# Tuning a nanobody against a DUF86 domain-containing protein

The starting design is a 113-residue nanobody that sits against the helices of its target, a DUF86 domain-containing protein.

Target sequence: MKPDVVFLKHILDEIDFLLMATSGKTATDILEDGILQRACARSIEIIGEATKNVSFPLRKLNPQIQWKQFAAMRDKLIHQYFGVNWLIVWDVIENHLPGLRIEIGTLVTTLETTVSHHPIIKENSTP

Starting nanobody: QVQLQESGGGLVQAGGSLRLSCAASGNTAGIGSMGWYRQAPGKEREFVAAIFLTGRTNYADSVKGRFTISRDNAKNTVYLQMNSLKPEDTAVYYCASGTREYWGQGTQVTVSS

The two are predicted to dock like this:
């Protein structure tokens, strides 16, 4: 079992990539750029999958994070019945990911500070 | 708060090399990815390279194959190895966090022909 912080760092990396990739662009840019579309869809899929793998204890301790909503992003991208609405993808990047970035960043800081002094959150703190 | 400090800029002949460093201090645990940007006189700041927590890298097309970004997490330092420098690489180089909330003050790179 991988530590929760591993999945949280993957979430941070993908959010940072998305914010960089869309910097200075508009919703029209994502509608017209198939390479950007594929990159954005892949990063959102990774965020959703990593969110799903964060442990239940950690998720219960941090209810301010909308874990279920972000885990469901992957399911929307995988389910071919409805396709991908790129305006919804754009809305998530512009309006939801910055907040998630702040929350996950704070959580990583807390976990890494706690582990250096009091490593009590992870079930595998003893090998 | 996070402070970023660049170093390693200077004057170099075309075809030469420089290595830039960006040291991060303060509360760096949540800083995430790091990147390099540059701004030539009279031009907009442009993306150069980024390195992510997982080690993935990304480069602007104009520098691919010539520049290499790397990270030493123990030192909270990011490096930009710049090889085969051209006069068009002349700019002030800035280090920034992935959210671009934190920026260094910049270091001048001048490539003479």
């Amino acid at each position: 079992m991988k530590p929760d912080v591993v999945f949280l760092k993957h979430i941070l990396d993908e959010i940072d990539f998305l914010l960089m990739a869309t910097s200075g662009k508009t919703a029209t840019d994502i509608l017209e750029d198939g390479i950007l579309q594929r990159a954005c869809a892949r990063s959102i899929e990774i965020i959703g999958e990593a969110t799903k793998n964060v442990s239940f204890p950690l998720r219960k301790l941090n209810p301010q994070i909308q874990w279920k909503q972000f885990a469901a992003m992957r399911d929307k991208l995988i389910h071919q019945y409805f396709g991908v609405n790129w305006l919804i993808v754009w809305d998530v990047i512009e309006n939801h990911l910055p907040g998630l970035r702040i929350e996950i960043g704070t959580l990583v800081t807390t976990l890494e500070t706690t582990v250096s002094h009091h490593p009590i959150i992870k079930e595998n703190s003893t090998p | 708060q996070v402070q970023l400090q660049e170093s390693g800029g200077g004057l170099v002949q075309a075809g030469g090399s420089l290595r830039l460093s960006c040291a991060a201090s303060g509360n760096t645990a949540g800083i995430g990815s790091m990147g390099w940007y540059r701004q030539a006189p009279g031009k907009e700041r442009e993306f150069v390279a980024a390195i992510f927590l997982t080690g993935r890298t990304n480069y602007a097309d104009s520098v691919k194959g010539r520049f290499t970004i790397s990270r030493d997490n123990a030192k909270n330092t990011v490096y930009l190895q710049m090889n085969s420098l051209k006069p068009e690489d002349t700019a002030v180089y800035y280090c920034a966090s992935g959210t671009r909330e934190y920026w260094g003050q910049g270091t001048q790179v001048t490539v003479s022909s």

The nanobody's CDR2 lies along one helix, with Phe52 resting on target Asp13, Asp16, Phe17 and Met20, and with Leu53 and Thr54 hydrogen-bonded to target Asp13. CDR1 reaches target Asp16, Arg101 and Thr109, while CDR3 meets target Arg101 and the loop residue Ser23.

All structures and binding effects here come from calculation, not experiment. Each round alters the parent, meaning the best nanobody so far. Numbering runs sequentially along each chain and follows no antibody scheme.

## Round 1: Arg56Tyr

Q: What happens when tyrosine replaces this CDR2 arginine?

A: Arg56Tyr is computed to be unfavorable. Arg56 forms a salt bridge with target Glu14, which a neutral tyrosine cannot reproduce. That loss is the likely cost, although the variant has no reliable modelled pose.

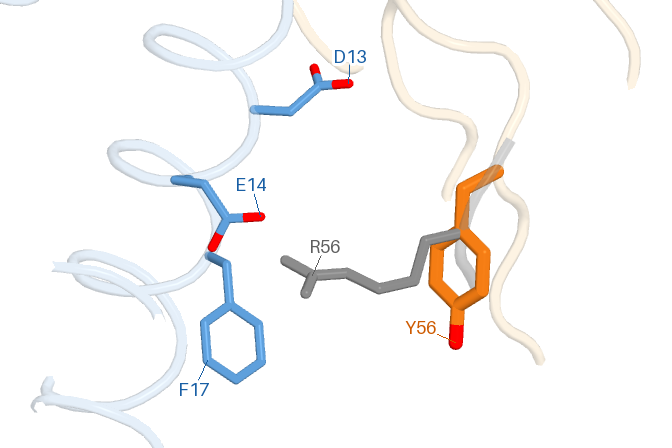
Arg56Tyr, with the old side chain in gray, the new one in orange, and target Asp13, Glu14 and Phe17 in blue. Each close-up shows one of several predicted models, with close polar atoms joined by dashes; the discussion ignores those that don't recur across predictions.

## Round 2: Phe52Lys

Q: Does lysine suit position 52, next to two target aspartates?

A: The calculation finds Phe52Lys unfavorable. The variant's placement is uncertain, but a flexible, charged chain probably covers target Phe17 and Met20 less well than a ring does, despite the acids nearby.

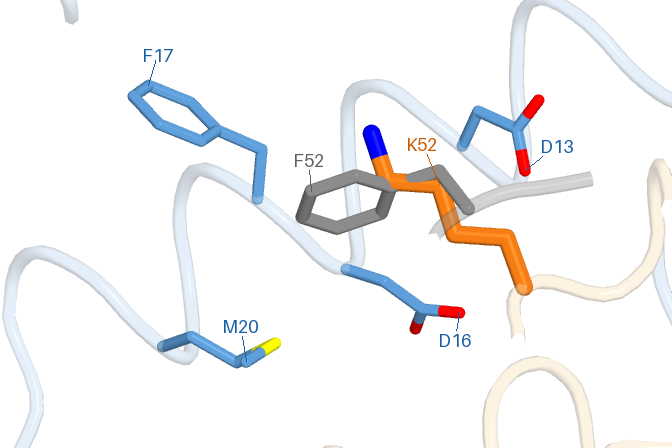
Phe52Lys beside target Asp13, Asp16, Phe17 and Met20.

## Round 3: Asn27Ser

Q: How does a smaller polar residue fare early in CDR1?

A: Asn27Ser is computed to be about neutral, so the parent stays. Neither residue keeps a lasting contact with the target, which may explain the indifference.

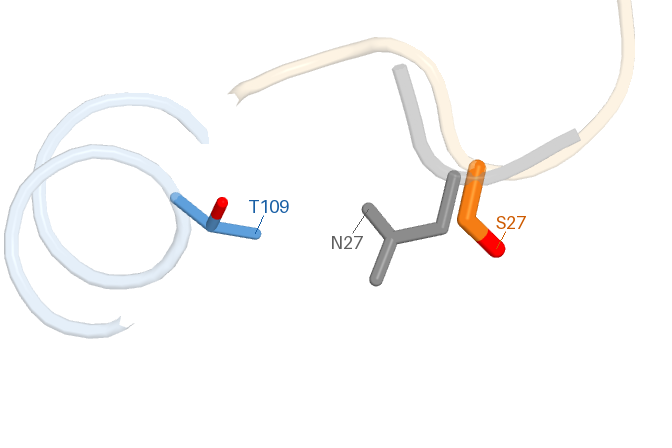
Asn27Ser shown with target Thr109.

## Round 4: Ala29Ser

Q: What does a hydroxyl do at CDR1 position 29?

A: Ala29Ser makes essentially no computed difference and is not kept. Like alanine, serine leans on target Thr109, and it adds a hydrogen bond to that residue involving the backbone. An extra bond need not improve a design, perhaps because it only replaces one to water.

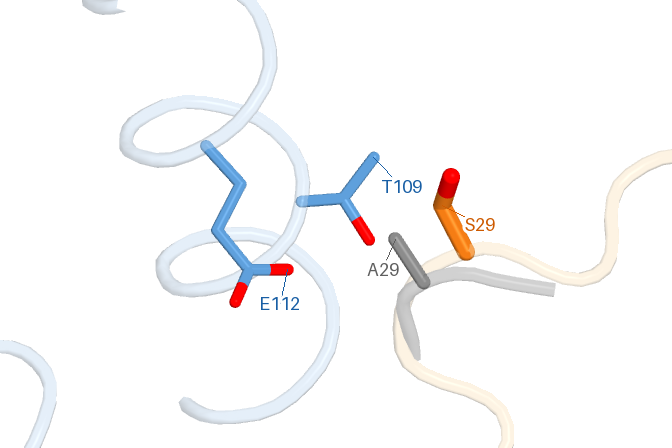
Ala29Ser near target Thr109 and Glu112.

## Round 5: Ala29Pro/Phe52Tyr

Q: How do proline in CDR1 and tyrosine in CDR2 fare together?

A: The pair is computed to be unfavorable. It alters both the alanine touching target Thr109 and the ring over target Phe17 and Met20. With two substitutions and no dependable pose, neither can be singled out.

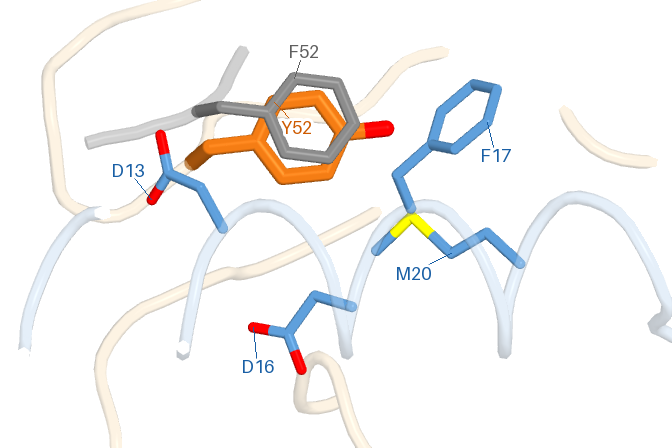
The Phe52Tyr substitution with target Asp13, Asp16, Phe17 and Met20.

## Round 6: Ala29Leu

Q: What about a larger hydrophobic residue at position 29?

A: Ala29Leu comes out as unfavorable in the calculation. Alanine sits against target Thr109, but the leucine variant cannot be placed with confidence, so contacts do not explain the result.

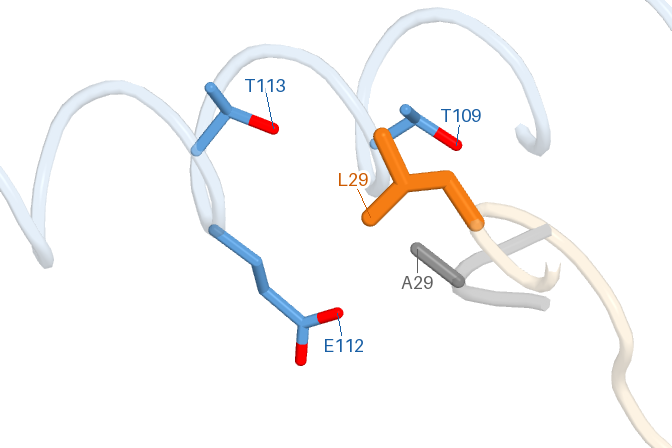
Ala29Leu laid onto the parent's pose, with target Thr109, Glu112 and Thr113.

## Round 7: Gly32Ala/Asn58Thr

Q: What follows from pairing alanine in CDR1 with threonine in CDR2?

A: The computed effect is unfavorable. In the parent, Gly32 only grazes target Asp16 and Arg101, and Asn58 just brushes target Phe17. The variant's pose is unresolved, and either substitution could be responsible.

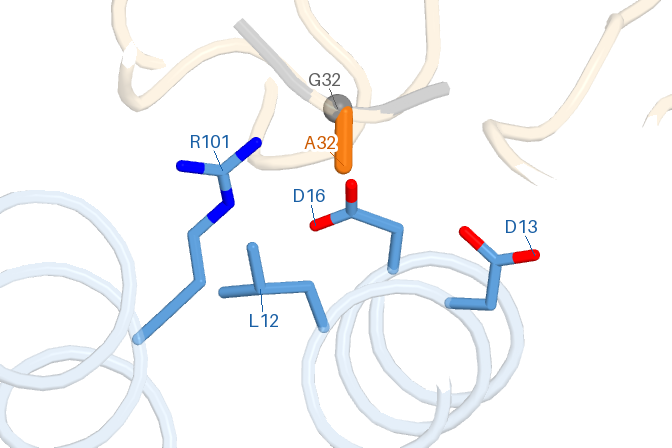
Gly32Ala among target Leu12, Asp13, Asp16 and Arg101.

## Round 8: Ser33Thr/Gly98Lys

Q: How do threonine and lysine do around target Asp16?

A: Together they are computed to be unfavorable. Ser33 nestles against target Asp16 with backbone and side-chain hydrogen bonds, while Gly98 lightly touches target Asp16 and Met20. Added bulk at either position might disturb this arrangement, though no trustworthy pose confirms it.

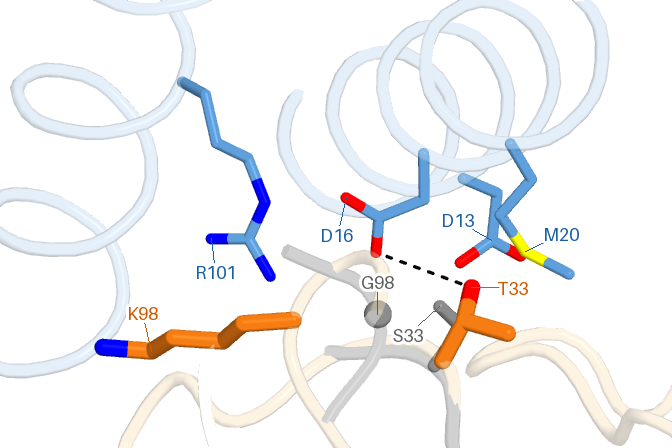
Ser33Thr/Gly98Lys with target Asp13, Asp16, Met20 and Arg101.

## Round 9: Gly98Phe

Q: What if this CDR3 glycine becomes phenylalanine?

A: Gly98Phe is unfavorable by computation. Glycine makes scant contact with target Asp16 and Met20, but the gap may be too small for a ring. The variant has no clear pose to inspect.

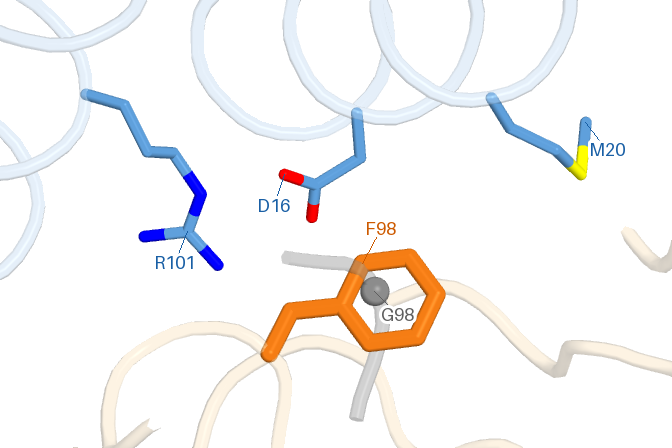
Gly98Phe beside target Asp16, Met20 and Arg101.

## Round 10: Arg100Gln

Q: How does glutamine compare with arginine in CDR3?

A: Arg100Gln is computed to be favorable and joins the parent. Both residues hydrogen-bond to target Ser23, so contacts alone do not explain the gain. A shorter, neutral side chain may hold the same bond with less loss of freedom.

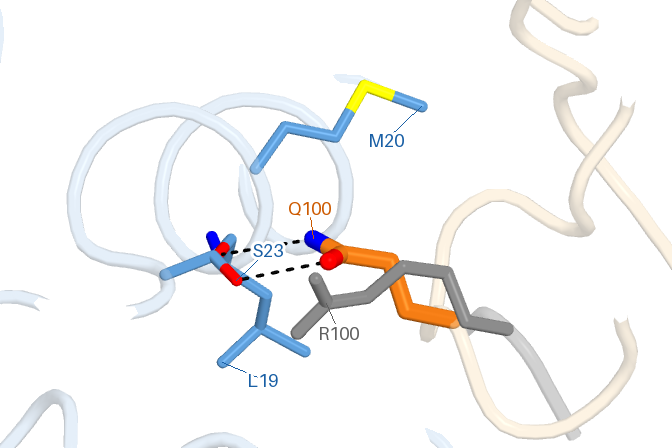
Arg100Gln with target Leu19, Met20 and Ser23.

## Round 11: Phe52Met

Q: Can methionine stand in for the ring at position 52?

A: Phe52Met is computed to be strongly unfavorable. The parent's ring spans target Asp13, Asp16, Phe17 and Met20, whereas the variant finds no convincing placement. Hydrophobicity alone seems insufficient, and the flat, rigid shape probably matters.

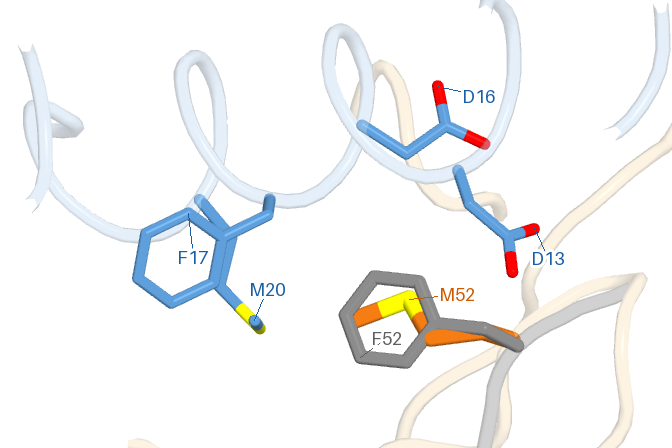
Phe52Met against target Asp13, Asp16, Phe17 and Met20.

## Round 12: Phe52Tyr/Gln100Leu

Q: What happens when tyrosine at 52 comes with leucine at 100?

A: The calculation rates this pair as highly unfavorable. Leucine's side chain cannot make glutamine's hydrogen bond to target Ser23, and tyrosine modifies the ring over target Phe17. No reliable pose emerges, and this round cannot separate the two effects.

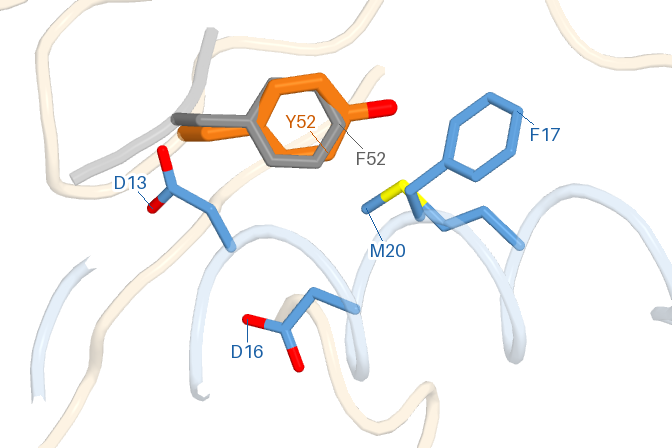
Phe52Tyr near target Asp13, Asp16, Phe17 and Met20.

## Round 13: Phe52Ile/Leu53Gly

Q: How does CDR2 respond to two smaller residues side by side?

A: The computed outcome is strongly unfavorable. The pair removes both the aromatic ring and the leucine side chain that lies on target Lys9 and Leu12. Lost packing is a plausible cause, but the new pose and each substitution's share are unknown.

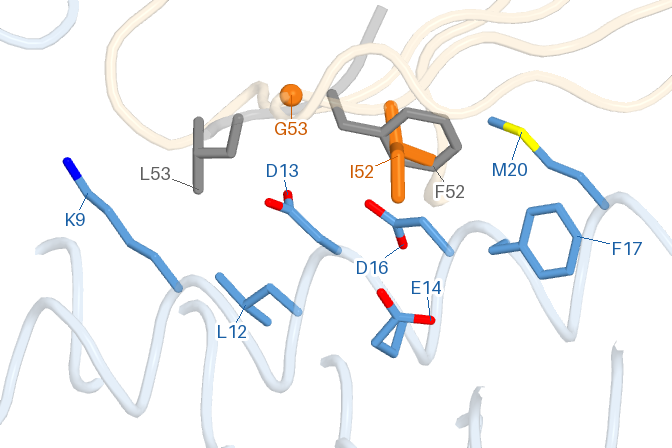
Phe52Ile/Leu53Gly with target Lys9, Leu12, Asp13, Glu14, Asp16, Phe17 and Met20.

## Round 14: Gly98Tyr

Q: Does a ring with a polar tip suit position 98?

A: Gly98Tyr is computed to be very unfavorable. Glycine hardly meets target Asp16 and Met20, and the variant cannot be positioned reliably. As with phenylalanine, crowding is a reasonable inference.

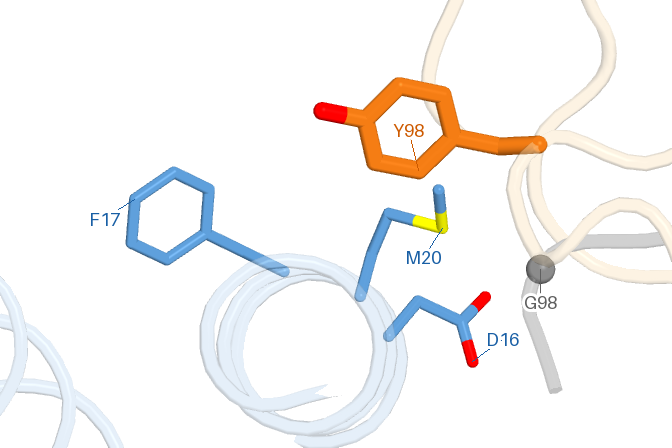
Gly98Tyr beside target Asp16, Phe17 and Met20.

## Round 15: Gln100Ile

Q: What does a branched hydrophobic residue do at position 100?

A: Gln100Ile has a large unfavorable effect in the calculation. Isoleucine lacks the amide that bonds to target Ser23, a likely reason even though the variant's pose is in doubt.

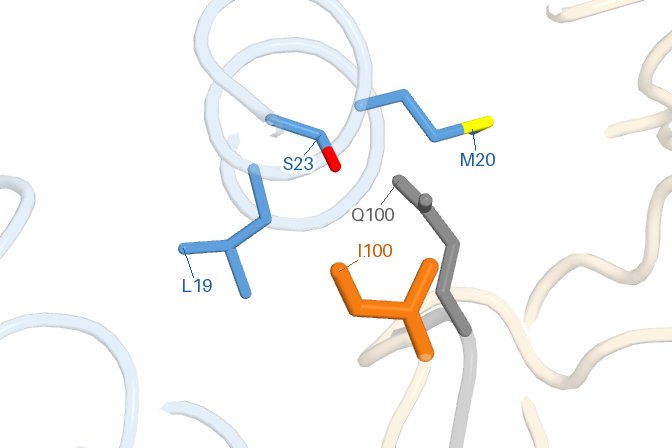
Gln100Ile near target Leu19, Met20 and Ser23.

## Round 16: Ala29His/Gly98Ala

Q: How do histidine at 29 and alanine at 98 fare together?

A: They are computed to be favorable, and both carry forward. His29 only skims target Thr109, as Ala29 does in this parent. Ala98 settles against target Asp16 and Met20, which glycine scarcely reaches. Its methyl may fill a small gap, but neither substitution is tested alone, so the credit belongs to the pair.

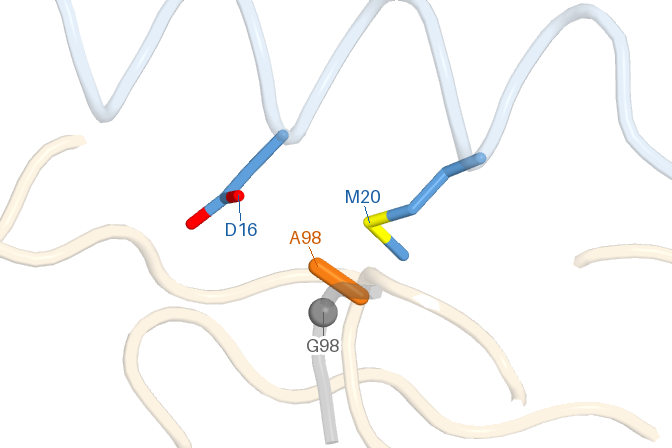
Gly98Ala with target Asp16 and Met20.

## Round 17: Gln100Leu

Q: What does leucine at position 100 do on its own?

A: Gln100Leu is computed to be strongly unfavorable. The side chain again cannot bond to target Ser23, and the variant has no settled pose. This suggests that leucine could account for the result of round 12.

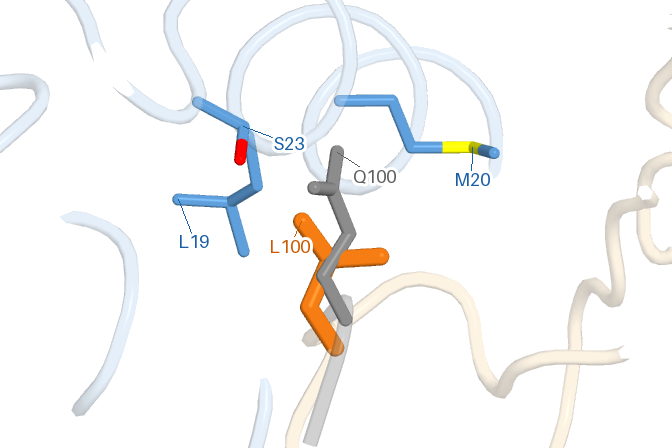
Gln100Leu beside target Leu19, Met20 and Ser23.

## Round 18: Phe52Tyr

Q: What does tyrosine at position 52 do on its own?

A: Phe52Tyr is favorable in the calculation and is kept. The ring stays on target Asp13, Asp16 and Phe17 but leaves Met20, while nanobody His29 gains a hydrogen bond to target Thr109. No bond from the new hydroxyl appears, so the benefit may be indirect. The setbacks in rounds 5 and 12 may stem from the partner substitutions, although the parent also differs.

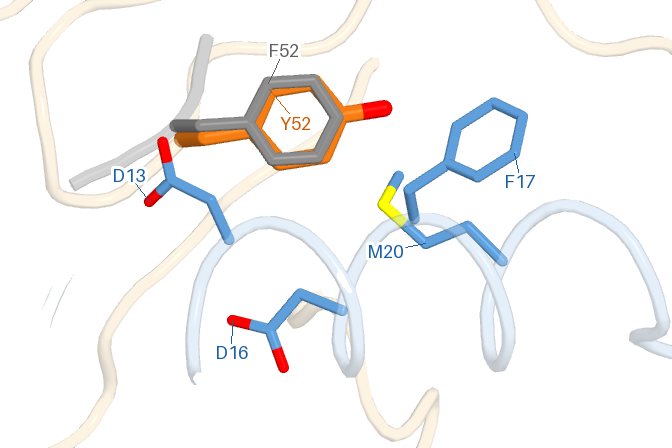
Phe52Tyr alongside target Asp13, Asp16, Phe17 and Met20.

## Round 19: Gly32Tyr

Q: What if this CDR1 glycine becomes tyrosine?

A: Gly32Tyr is computed to be strongly favorable and enters the parent. Glycine merely brushes target Arg101, whereas tyrosine lies against target Leu12, Arg101 and Gly105, probably filling open space between helices.

The nanobody's other contacts shift too. The backbone hydrogen bond to target Arg101 passes from Ile31 to Gly30, framework Phe47 meets target Met20, and His29 loses its bond to target Thr109.

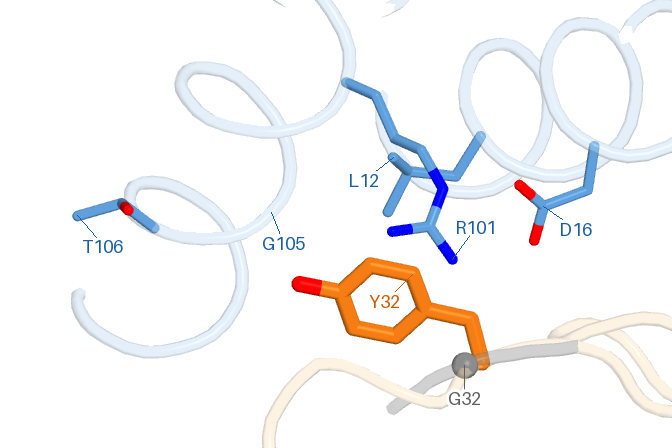
Gly32Tyr among target Leu12, Asp16, Arg101, Gly105 and Thr106.

## The final design: Ala29His/Gly32Tyr/Phe52Tyr/Gly98Ala/Arg100Gln

The nanobody from round 19 is the best overall. It is computed to be far more favorable than the start, and its interface is predicted with confidence.

Final sequence: QVQLQESGGGLVQAGGSLRLSCAASGNTHGIYSMGWYRQAPGKEREFVAAIYLTGRTNYADSVKGRFTISRDNAKNTVYLQMNSLKPEDTAVYYCASATQEYWGQGTQVTVSS

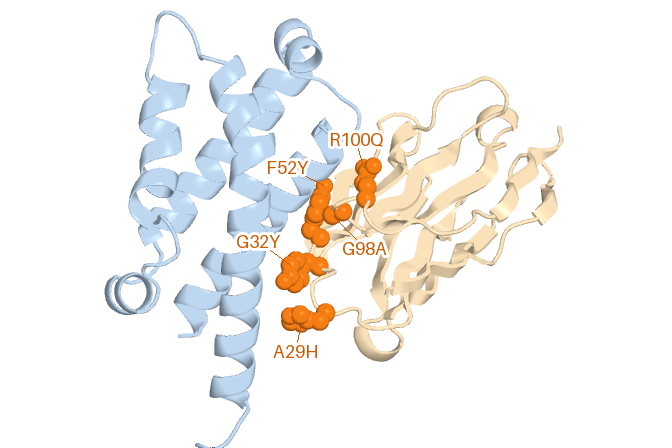
The final complex, with the target in pale blue, the nanobody in pale orange and side chains that differ from the start as orange spheres.

## What this target wants from a binder

The predictions favor aromatic rings at two nanobody positions. Tyrosine at 32 covers target Leu12, Arg101 and Gly105. At 52, tyrosine does better than phenylalanine over target Asp13, Asp16 and Phe17, while lysine and methionine do worse.

Polar contacts surround these rings. The best model keeps nanobody Ser33 bonded to target Asp16, Thr54 and the Leu53 backbone bonded to target Asp13, and Arg56 paired with target Glu14. At nanobody position 100, the predictions prefer a hydrogen-bonding partner for target Ser23, with glutamine ahead of arginine.

Hydrophobic packing completes the modelled interface. Nanobody Leu53 covers target Lys9 and Leu12, Thr99 rests on target Arg101, and nanobody Tyr37, Phe47, Ala50 and Ala98 gather around target Met20.

The predictions argue against rings at nanobody position 98, leucine or isoleucine at 100, leucine at 29, and trading the salt bridge at 56 for tyrosine. They also favor judging each interface glycine separately, since the tyrosine that suits position 32 fares badly at 98, where a small residue appears to fit best.